# Side-chain changes at the interface of a minibinder with diphthamide biosynthesis protein 4

## The starting design and how it sat

The starting design was a minibinder of 87 residues, modelled against diphthamide biosynthesis protein 4 from Kickxellaceae, or possibly one domain of that protein.

Target sequence: MSSTTDYYSILGVPAAATHEEIKRAYYRLSRQEFHQLSMAWETLGDAVRRKQYDQMRTQSQNRARGVVQDEVDLDDMDFDEDTLVYSYPCRCSGQYSIGEADLEAGRDMAPCSDCSLKVRVLYEVAEDDE

Starting binder sequence: SPETYRFRMPLEDYRKLLSSLLFGKRIARDFLRERGKKKKFRTLRRSRDENGNIVYRLKDVDGNEYVMIFEPRGDYLLAILIIFPNQ

Modelled complex:
């Protein structure tokens, strides 16, 4: 099963769940006080926001079938010698970017300049043999 | 059997090697790309050899190993890239 985080997975219900099934799942889980549960209810508990969420979710799933990566190898990214920034084209026409200093500090998430998408930048520093 | 390449770099690049872990990785990637070899180095380790030269050990996604040594010479920097194919 995918570890992808979405609101249906957070509540433990199928995407086809009825409004009442969603409500019962939220109340059952409410004692755990998860922030994600509150966000899921605020979205899926309103018919308009739920439809908007489902539409965005479907678009994301359709693009995933088209070999959409949420990971990119560092060696596939462009590097700008003047800014010391790695970049990679986003499907939204923006750029994923991350600075060399951020990478060397251990950060590996490169956000897009124009939308909310991020990619995980893949590379690994092995320990010294010392 | 291992393949070995040698090429010269400006001596001033040694300062970049000292200040940037990722610079040497980019040098290896760019060198191979110019020769039609598209390699993605997933793992890197930087160290020094017994002579104090900066050494990179790289592994690509196909399991090949690479050793890159940067030797300062009088007025240039010698880069030595050794490729160990995955068997």

All structures and binding outcomes described here were computed, and none was tested by experiment.

The binder met an acidic surface mainly through its second helix and second strand. On the helix, L22 lay against the target's L74, Y86, L103, E104 and Y123, while K25, R26 and R29 reached toward target residues D75 and E100. In the following loop, K40 formed a salt bridge with the target's D76. On the strand, R42 and L44 made backbone hydrogen bonds with target residues E124 and A126.

A script chose the changes. Each mutant was built from the best design so far, termed the parent, and compared with it.

## The helix and strand beside target residues 73 to 77

R29H, in the binder's second helix, was predicted to impair binding severely. The arginine had lain against the target's D75 and hydrogen-bonded to the backbone of D75 and M77. With histidine, the complex could not be modelled reliably. A shorter, largely uncharged side chain probably could not reach the same backbone groups.

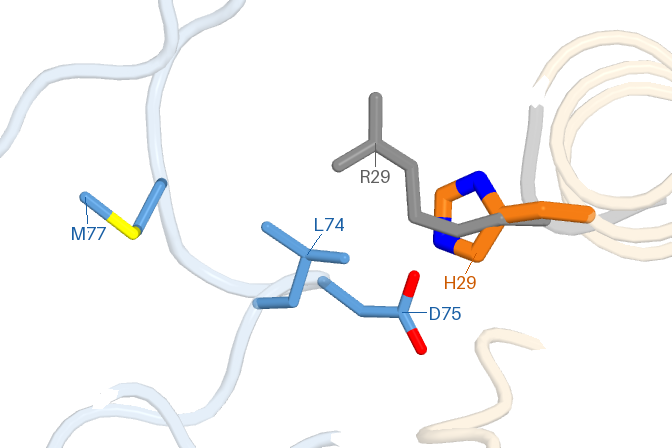
R29H near target residues L74, D75 and M77, with the old side chain in gray, the new one in orange and the target's residues in blue. Throughout, dashed lines are the polar contacts of just the one model drawn; some don't hold up in repeat predictions, and the text doesn't count them.

Predicted affinity decreased sharply with R42F, in the second strand. The arginine had formed a salt bridge with the target's D73 and rested on L122, while its backbone paired with E124. The mutant had no dependable binding mode. Phenylalanine can cover a leucine, but it offers an aspartate no charge, which may explain the loss.

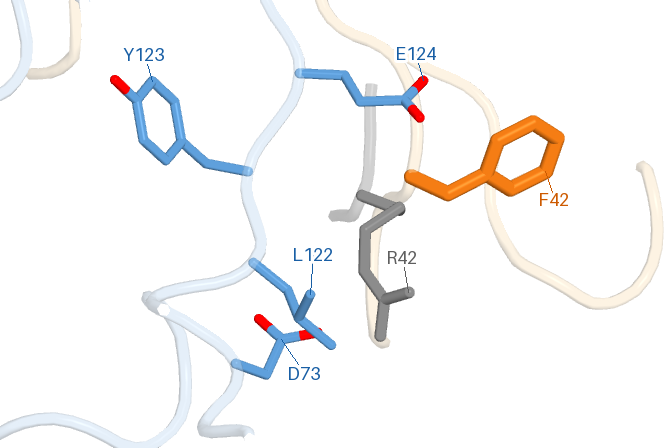
R42F beside target residues D73, L122, Y123 and E124.

R42Y was predicted to weaken binding greatly as well, and its placement was again uncertain. Tyrosine adds a hydroxyl that can donate a hydrogen bond, but this seemed a poor substitute for the arginine's bridge to the target's D73.

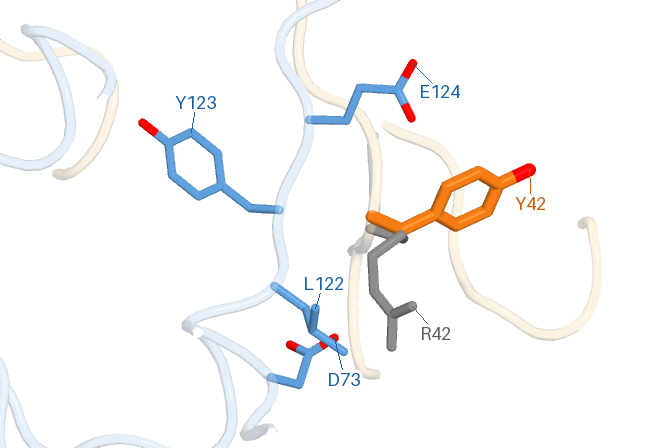
R42Y laid onto the parent's pose, with target residues D73, L122, Y123 and E124.

## The strand and the loop before it

The combination of K39D, R45M and R46M was predicted to diminish binding considerably. Loop position 39 only grazed the target's D75, before and after. On the strand, R45 had touched the target's D128, and M45 spread across A126, E127 and D128. M46 brushed D128, where R46 had held no persistent contact. These added contacts did not explain the outcome. Removing three positive charges and adding a negative one near an acidic surface was a plausible cause, though no single change could be blamed.

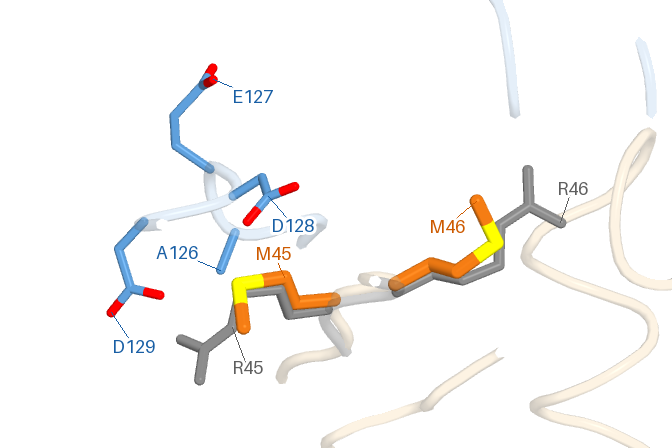
R45M and R46M beside target residues A126, E127, D128 and D129.

F23M, K40E and L44Q together were predicted to be very harmful, and no trustworthy complex emerged. In the parent, helix residue F23 had scarcely met the target's E100, L44 had paired with E124 and A126 through its backbone, and K40 had sat against D73 and D76, bridging to the latter. A glutamate among these aspartates would probably be repelled, although its effect was not isolated.

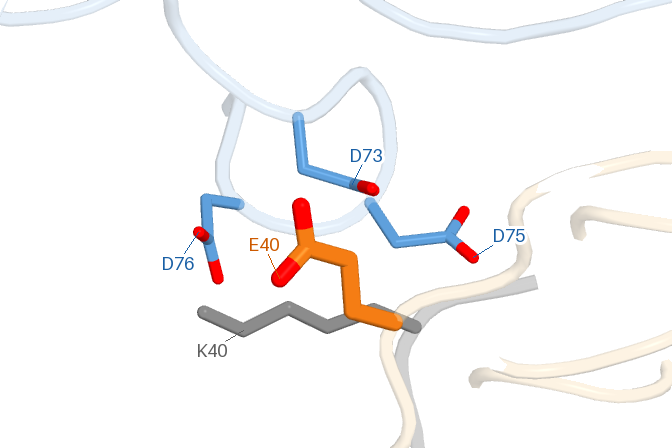
K40E laid onto the parent's pose, with target residues D73, D75 and D76.

## Along the second helix

A large decrease in predicted affinity followed S20D, L22N and R29Q, which left the binder's position unresolved. S20, just before the helix, had hydrogen-bonded to the target's E100 and E104, so aspartate would bring like charges together. Asparagine at 22 would put a polar amide in the largely hydrophobic site around the target's L74, Y86, L103 and Y123. Glutamine at 29 removed a positive charge beside D75. Any of these could have contributed.

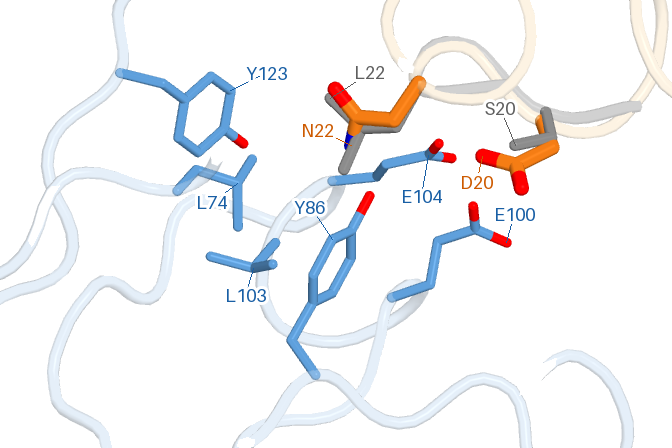
L22N and S20D laid onto the parent's pose, with target residues L74, Y86, E100, L103, E104 and Y123.

R33V was predicted to impair binding strongly. This helical arginine had made only glancing contact with the target's D75, and valine made no lasting contact. Nearby, the binder's R29 gained a salt bridge with D75 but lost its hydrogen bond to the M77 backbone. These shifts hardly accounted for so large an effect. The lost charge, or valine's low helix propensity, may have mattered.

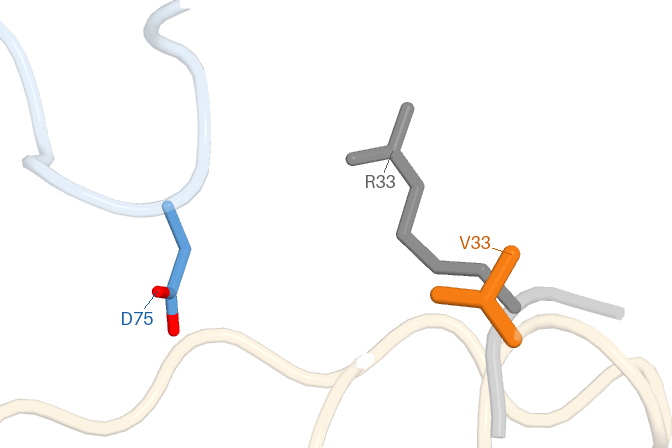
R33V near the target's D75.

With R26I, predicted affinity fell steeply and the model gave no reliable arrangement. R26 had lain against the target's F79 and Y86, hydrogen-bonded to Y86 and formed a salt bridge with E100. Arginine suits such a mixed site because its flat, charged end can meet both rings and carboxylates. Isoleucine presumably lacked the reach and the polar groups.

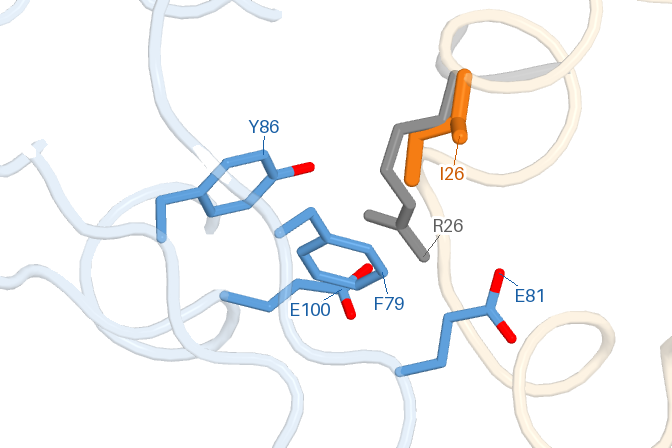
R26I among target residues F79, E81, Y86 and E100.

## Position 46 and the second strand

Combining R29S, R42Y and R46Y was predicted to weaken binding drastically, with no well-defined complex. The mutant gave up the arginines that had met the target's D75 and D73, along with R46, which had no stable partner. R42Y had been very unfavorable alone, so it may have been sufficient here.

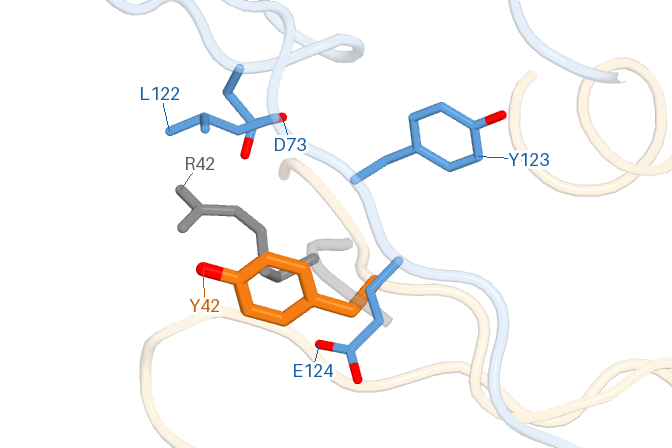
R42Y from the combined mutant, laid onto the parent's pose beside target residues D73, L122, Y123 and E124.

R46K was predicted to improve binding. Neither the arginine nor the lysine held a persistent contact with the target, so the contacts did not explain the gain. The change did preserve a positive charge on the strand. This mutant became the parent.

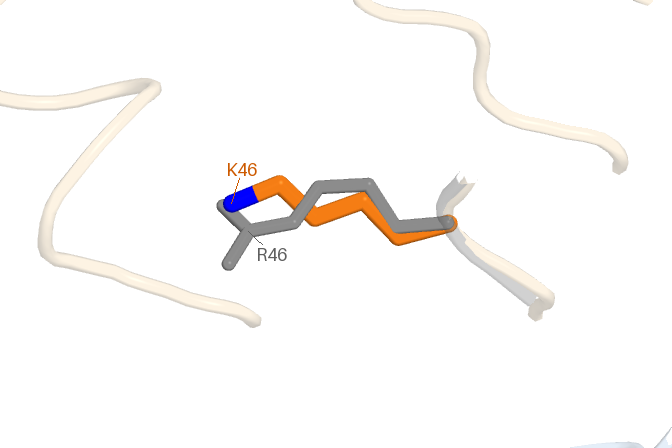
R46K, with no target residue close enough to be drawn.

## Position 22 and its surroundings

L22M was predicted to diminish binding. Methionine still touched the target's L74 and Y123 and reached E100, but it lost the leucine's contacts with Y86, L103 and E104, including the backbone hydrogen bond to E104. The binder's S20 also lost its bond to E104. The flexible, unbranched side chain appeared to seat the start of the helix less well.

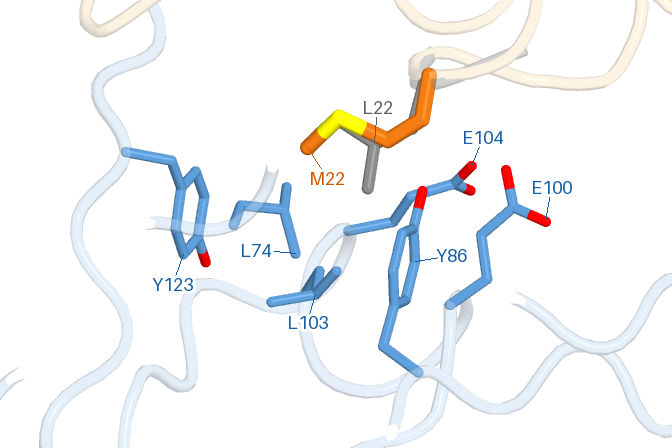
L22M among target residues L74, Y86, E100, L103, E104 and Y123.

K16H, in the first helix, was predicted to be harmless, leaving binding about the same. The lysine had only skimmed the target's E81, and histidine had no regular partner, consistent with a peripheral position. The backbone hydrogen bond from the binder's L22 to the target's E104 disappeared without evident cost. The change was not carried forward.

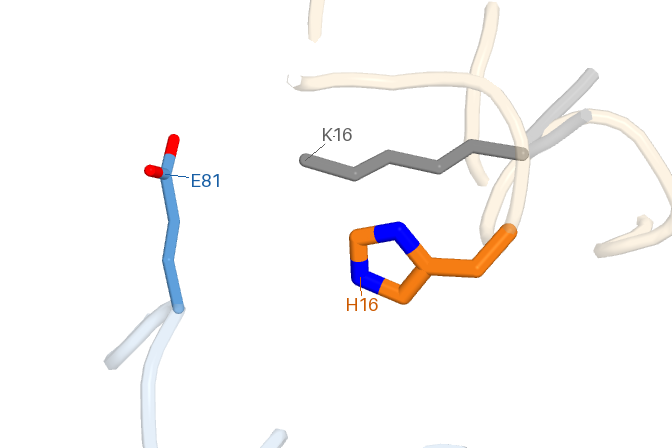
K16H near the target's E81.

Predicted affinity decreased when L22F, D30R and I80T were combined. Phenylalanine kept most of the leucine's neighbors and added the target's E100, but lost Y86 and the backbone bond to E104. The binder's S20 also let go of E104, and R26 no longer lay against Y86. Position 30 in the helix and position 80 in the fifth strand stayed clear of the target. The ring may have been too bulky, although effects of the other changes on the binder's fold could not be excluded.

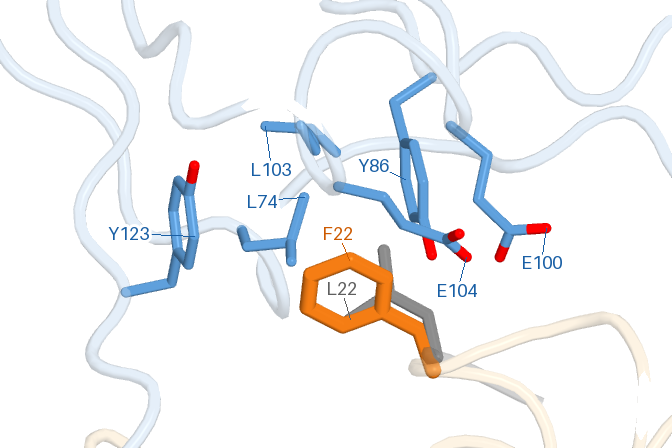
L22F, with the parent laid onto the new pose, among target residues L74, Y86, E100, L103, E104 and Y123.

## Helix and strand around target residues 123 to 125

L21A, R26K and L44F were jointly predicted to be highly harmful, and the binder could not be placed with confidence. L21 had touched the target's E104 and bonded to it through the backbone, while L44 had rested on Y123 and paired with E124 and A126. Alanine would reduce packing, and phenylalanine might crowd the strand pairing. Lysine kept the charge of R26 but might not reproduce its contacts with the target's F79, Y86 and E100. These possibilities were not separated.

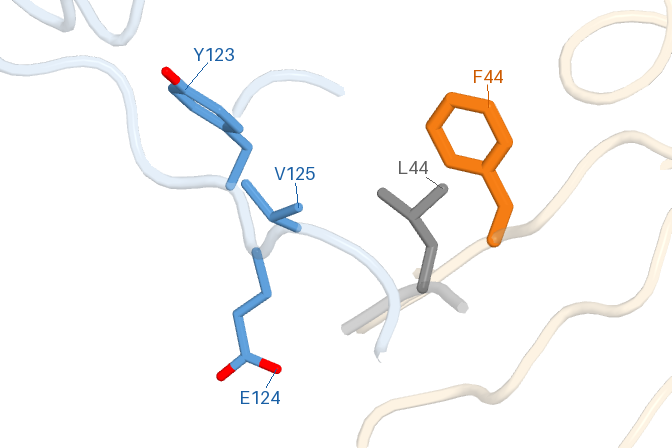
L44F beside target residues Y123, E124 and V125.

L22I, G24F and K25W were jointly predicted to strengthen binding. K25 had formed a salt bridge with the target's D75. Tryptophan instead hydrogen-bonded to D75 and lay across L74, D75, Y123 and V125. Isoleucine at 22 exchanged L74 for E100 but retained Y86, L103, E104, Y123 and the backbone bond to E104. Position 24 had no sustained contact in either form.

Elsewhere, the binder's K40 gained a salt bridge with the target's D73 and K46 paired with the A126 backbone, while R29 lost its bonds to the backbone of D75 and M77. An indole covering nonpolar surface while still satisfying the aspartate offered a plausible explanation, but the gain belonged to the three changes together. All three were carried into the new parent.

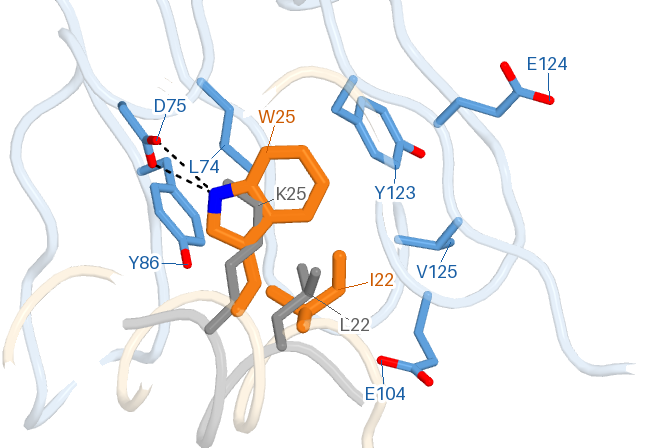
L22I and K25W with target residues L74, D75, Y86, E104, Y123, E124 and V125.

## The basic residues of the strand

R42K was predicted to impair binding severely, and the mutant had no convincing binding mode. Lysine preserved the charge, so charge alone seemed insufficient here. Given the phenylalanine and tyrosine results, the site probably needed arginine's length and broad guanidinium group to bridge to the target's D73 while resting on L122.

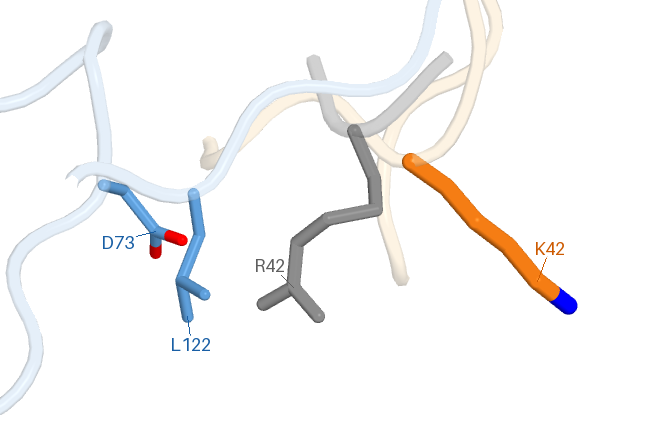
R42K beside target residues D73 and L122.

K46Y brought a large decrease in predicted affinity. In this parent, K46 formed a salt bridge with the target's E127 and paired with the backbone of A126 and D128. Tyrosine kept the pairing and lay against A126 and E127, but made only a hydrogen bond in place of the salt bridge. The binder's L21 also lost contact with A126. A neutral ring apparently could not replace the charge at this acidic end of the target.

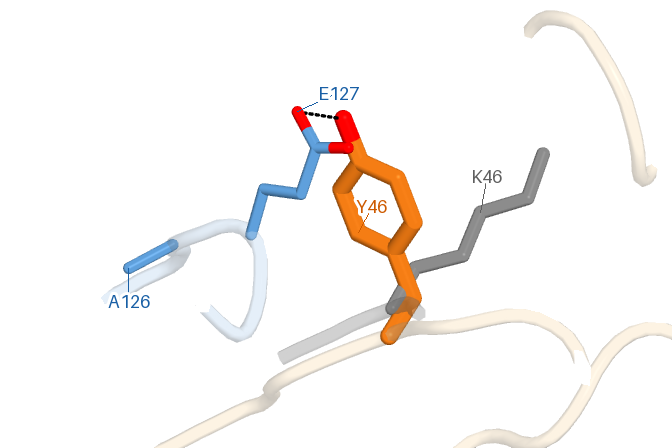
K46Y beside target residues A126 and E127.

F41R, R42L and R45K together were predicted to diminish binding greatly, leaving the complex poorly defined. Loop residue F41 had bonded to the target's D75 through its backbone, and R45 had only brushed A126. Leucine at 42 could not form the salt bridge with D73. That was the likeliest cause, given the other substitutions there, though it was not tested alone.

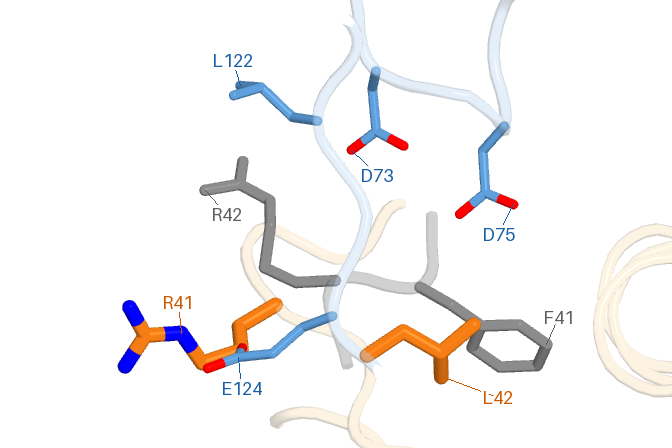
R42L and F41R near target residues D73, D75, L122 and E124.

## The resulting interface

The best design carried L22I, G24F, K25W and R46K. Its interface was modelled with confidence, and it was predicted to bind far better than the starting design.

Final binder sequence: SPETYRFRMPLEDYRKLLSSLIFFWRIARDFLRERGKKKKFRTLRKSRDENGNIVYRLKDVDGNEYVMIFEPRGDYLLAILIIFPNQ

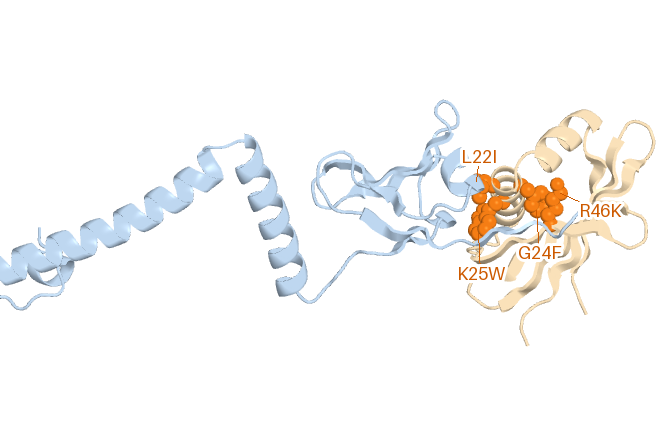
The whole final complex, with the target in pale blue, the binder in pale orange and the side chains that differ from the start as orange spheres.

The predictions favored a hydrophobic helical anchor surrounded by positive charge, with a strand paired to the backbone of the target's E124, A126 and D128. At binder position 22 they favored a branched aliphatic residue, leucine or isoleucine, against the target's Y86, L103 and Y123. Tryptophan at 25 covered the target's L74, Y123 and V125, although it was tested only alongside I22 and F24. S20 supplied hydrogen bonds to the target's E100 and E104.

Around this anchor, the predictions favored arginine at binder position 26 for the target's Y86 and E100, at 29 and 33 for D75, and at 42 for D73. Lysine suited position 46, beside the target's E127, and was retained at 40, between D73 and D76. The predictions argued against replacing R42, even with lysine, against methionine at 22 and against exchanging these basic residues for neutral ones. Acidic residues near the target's carboxylates also appeared best avoided, though that evidence came only from combined changes.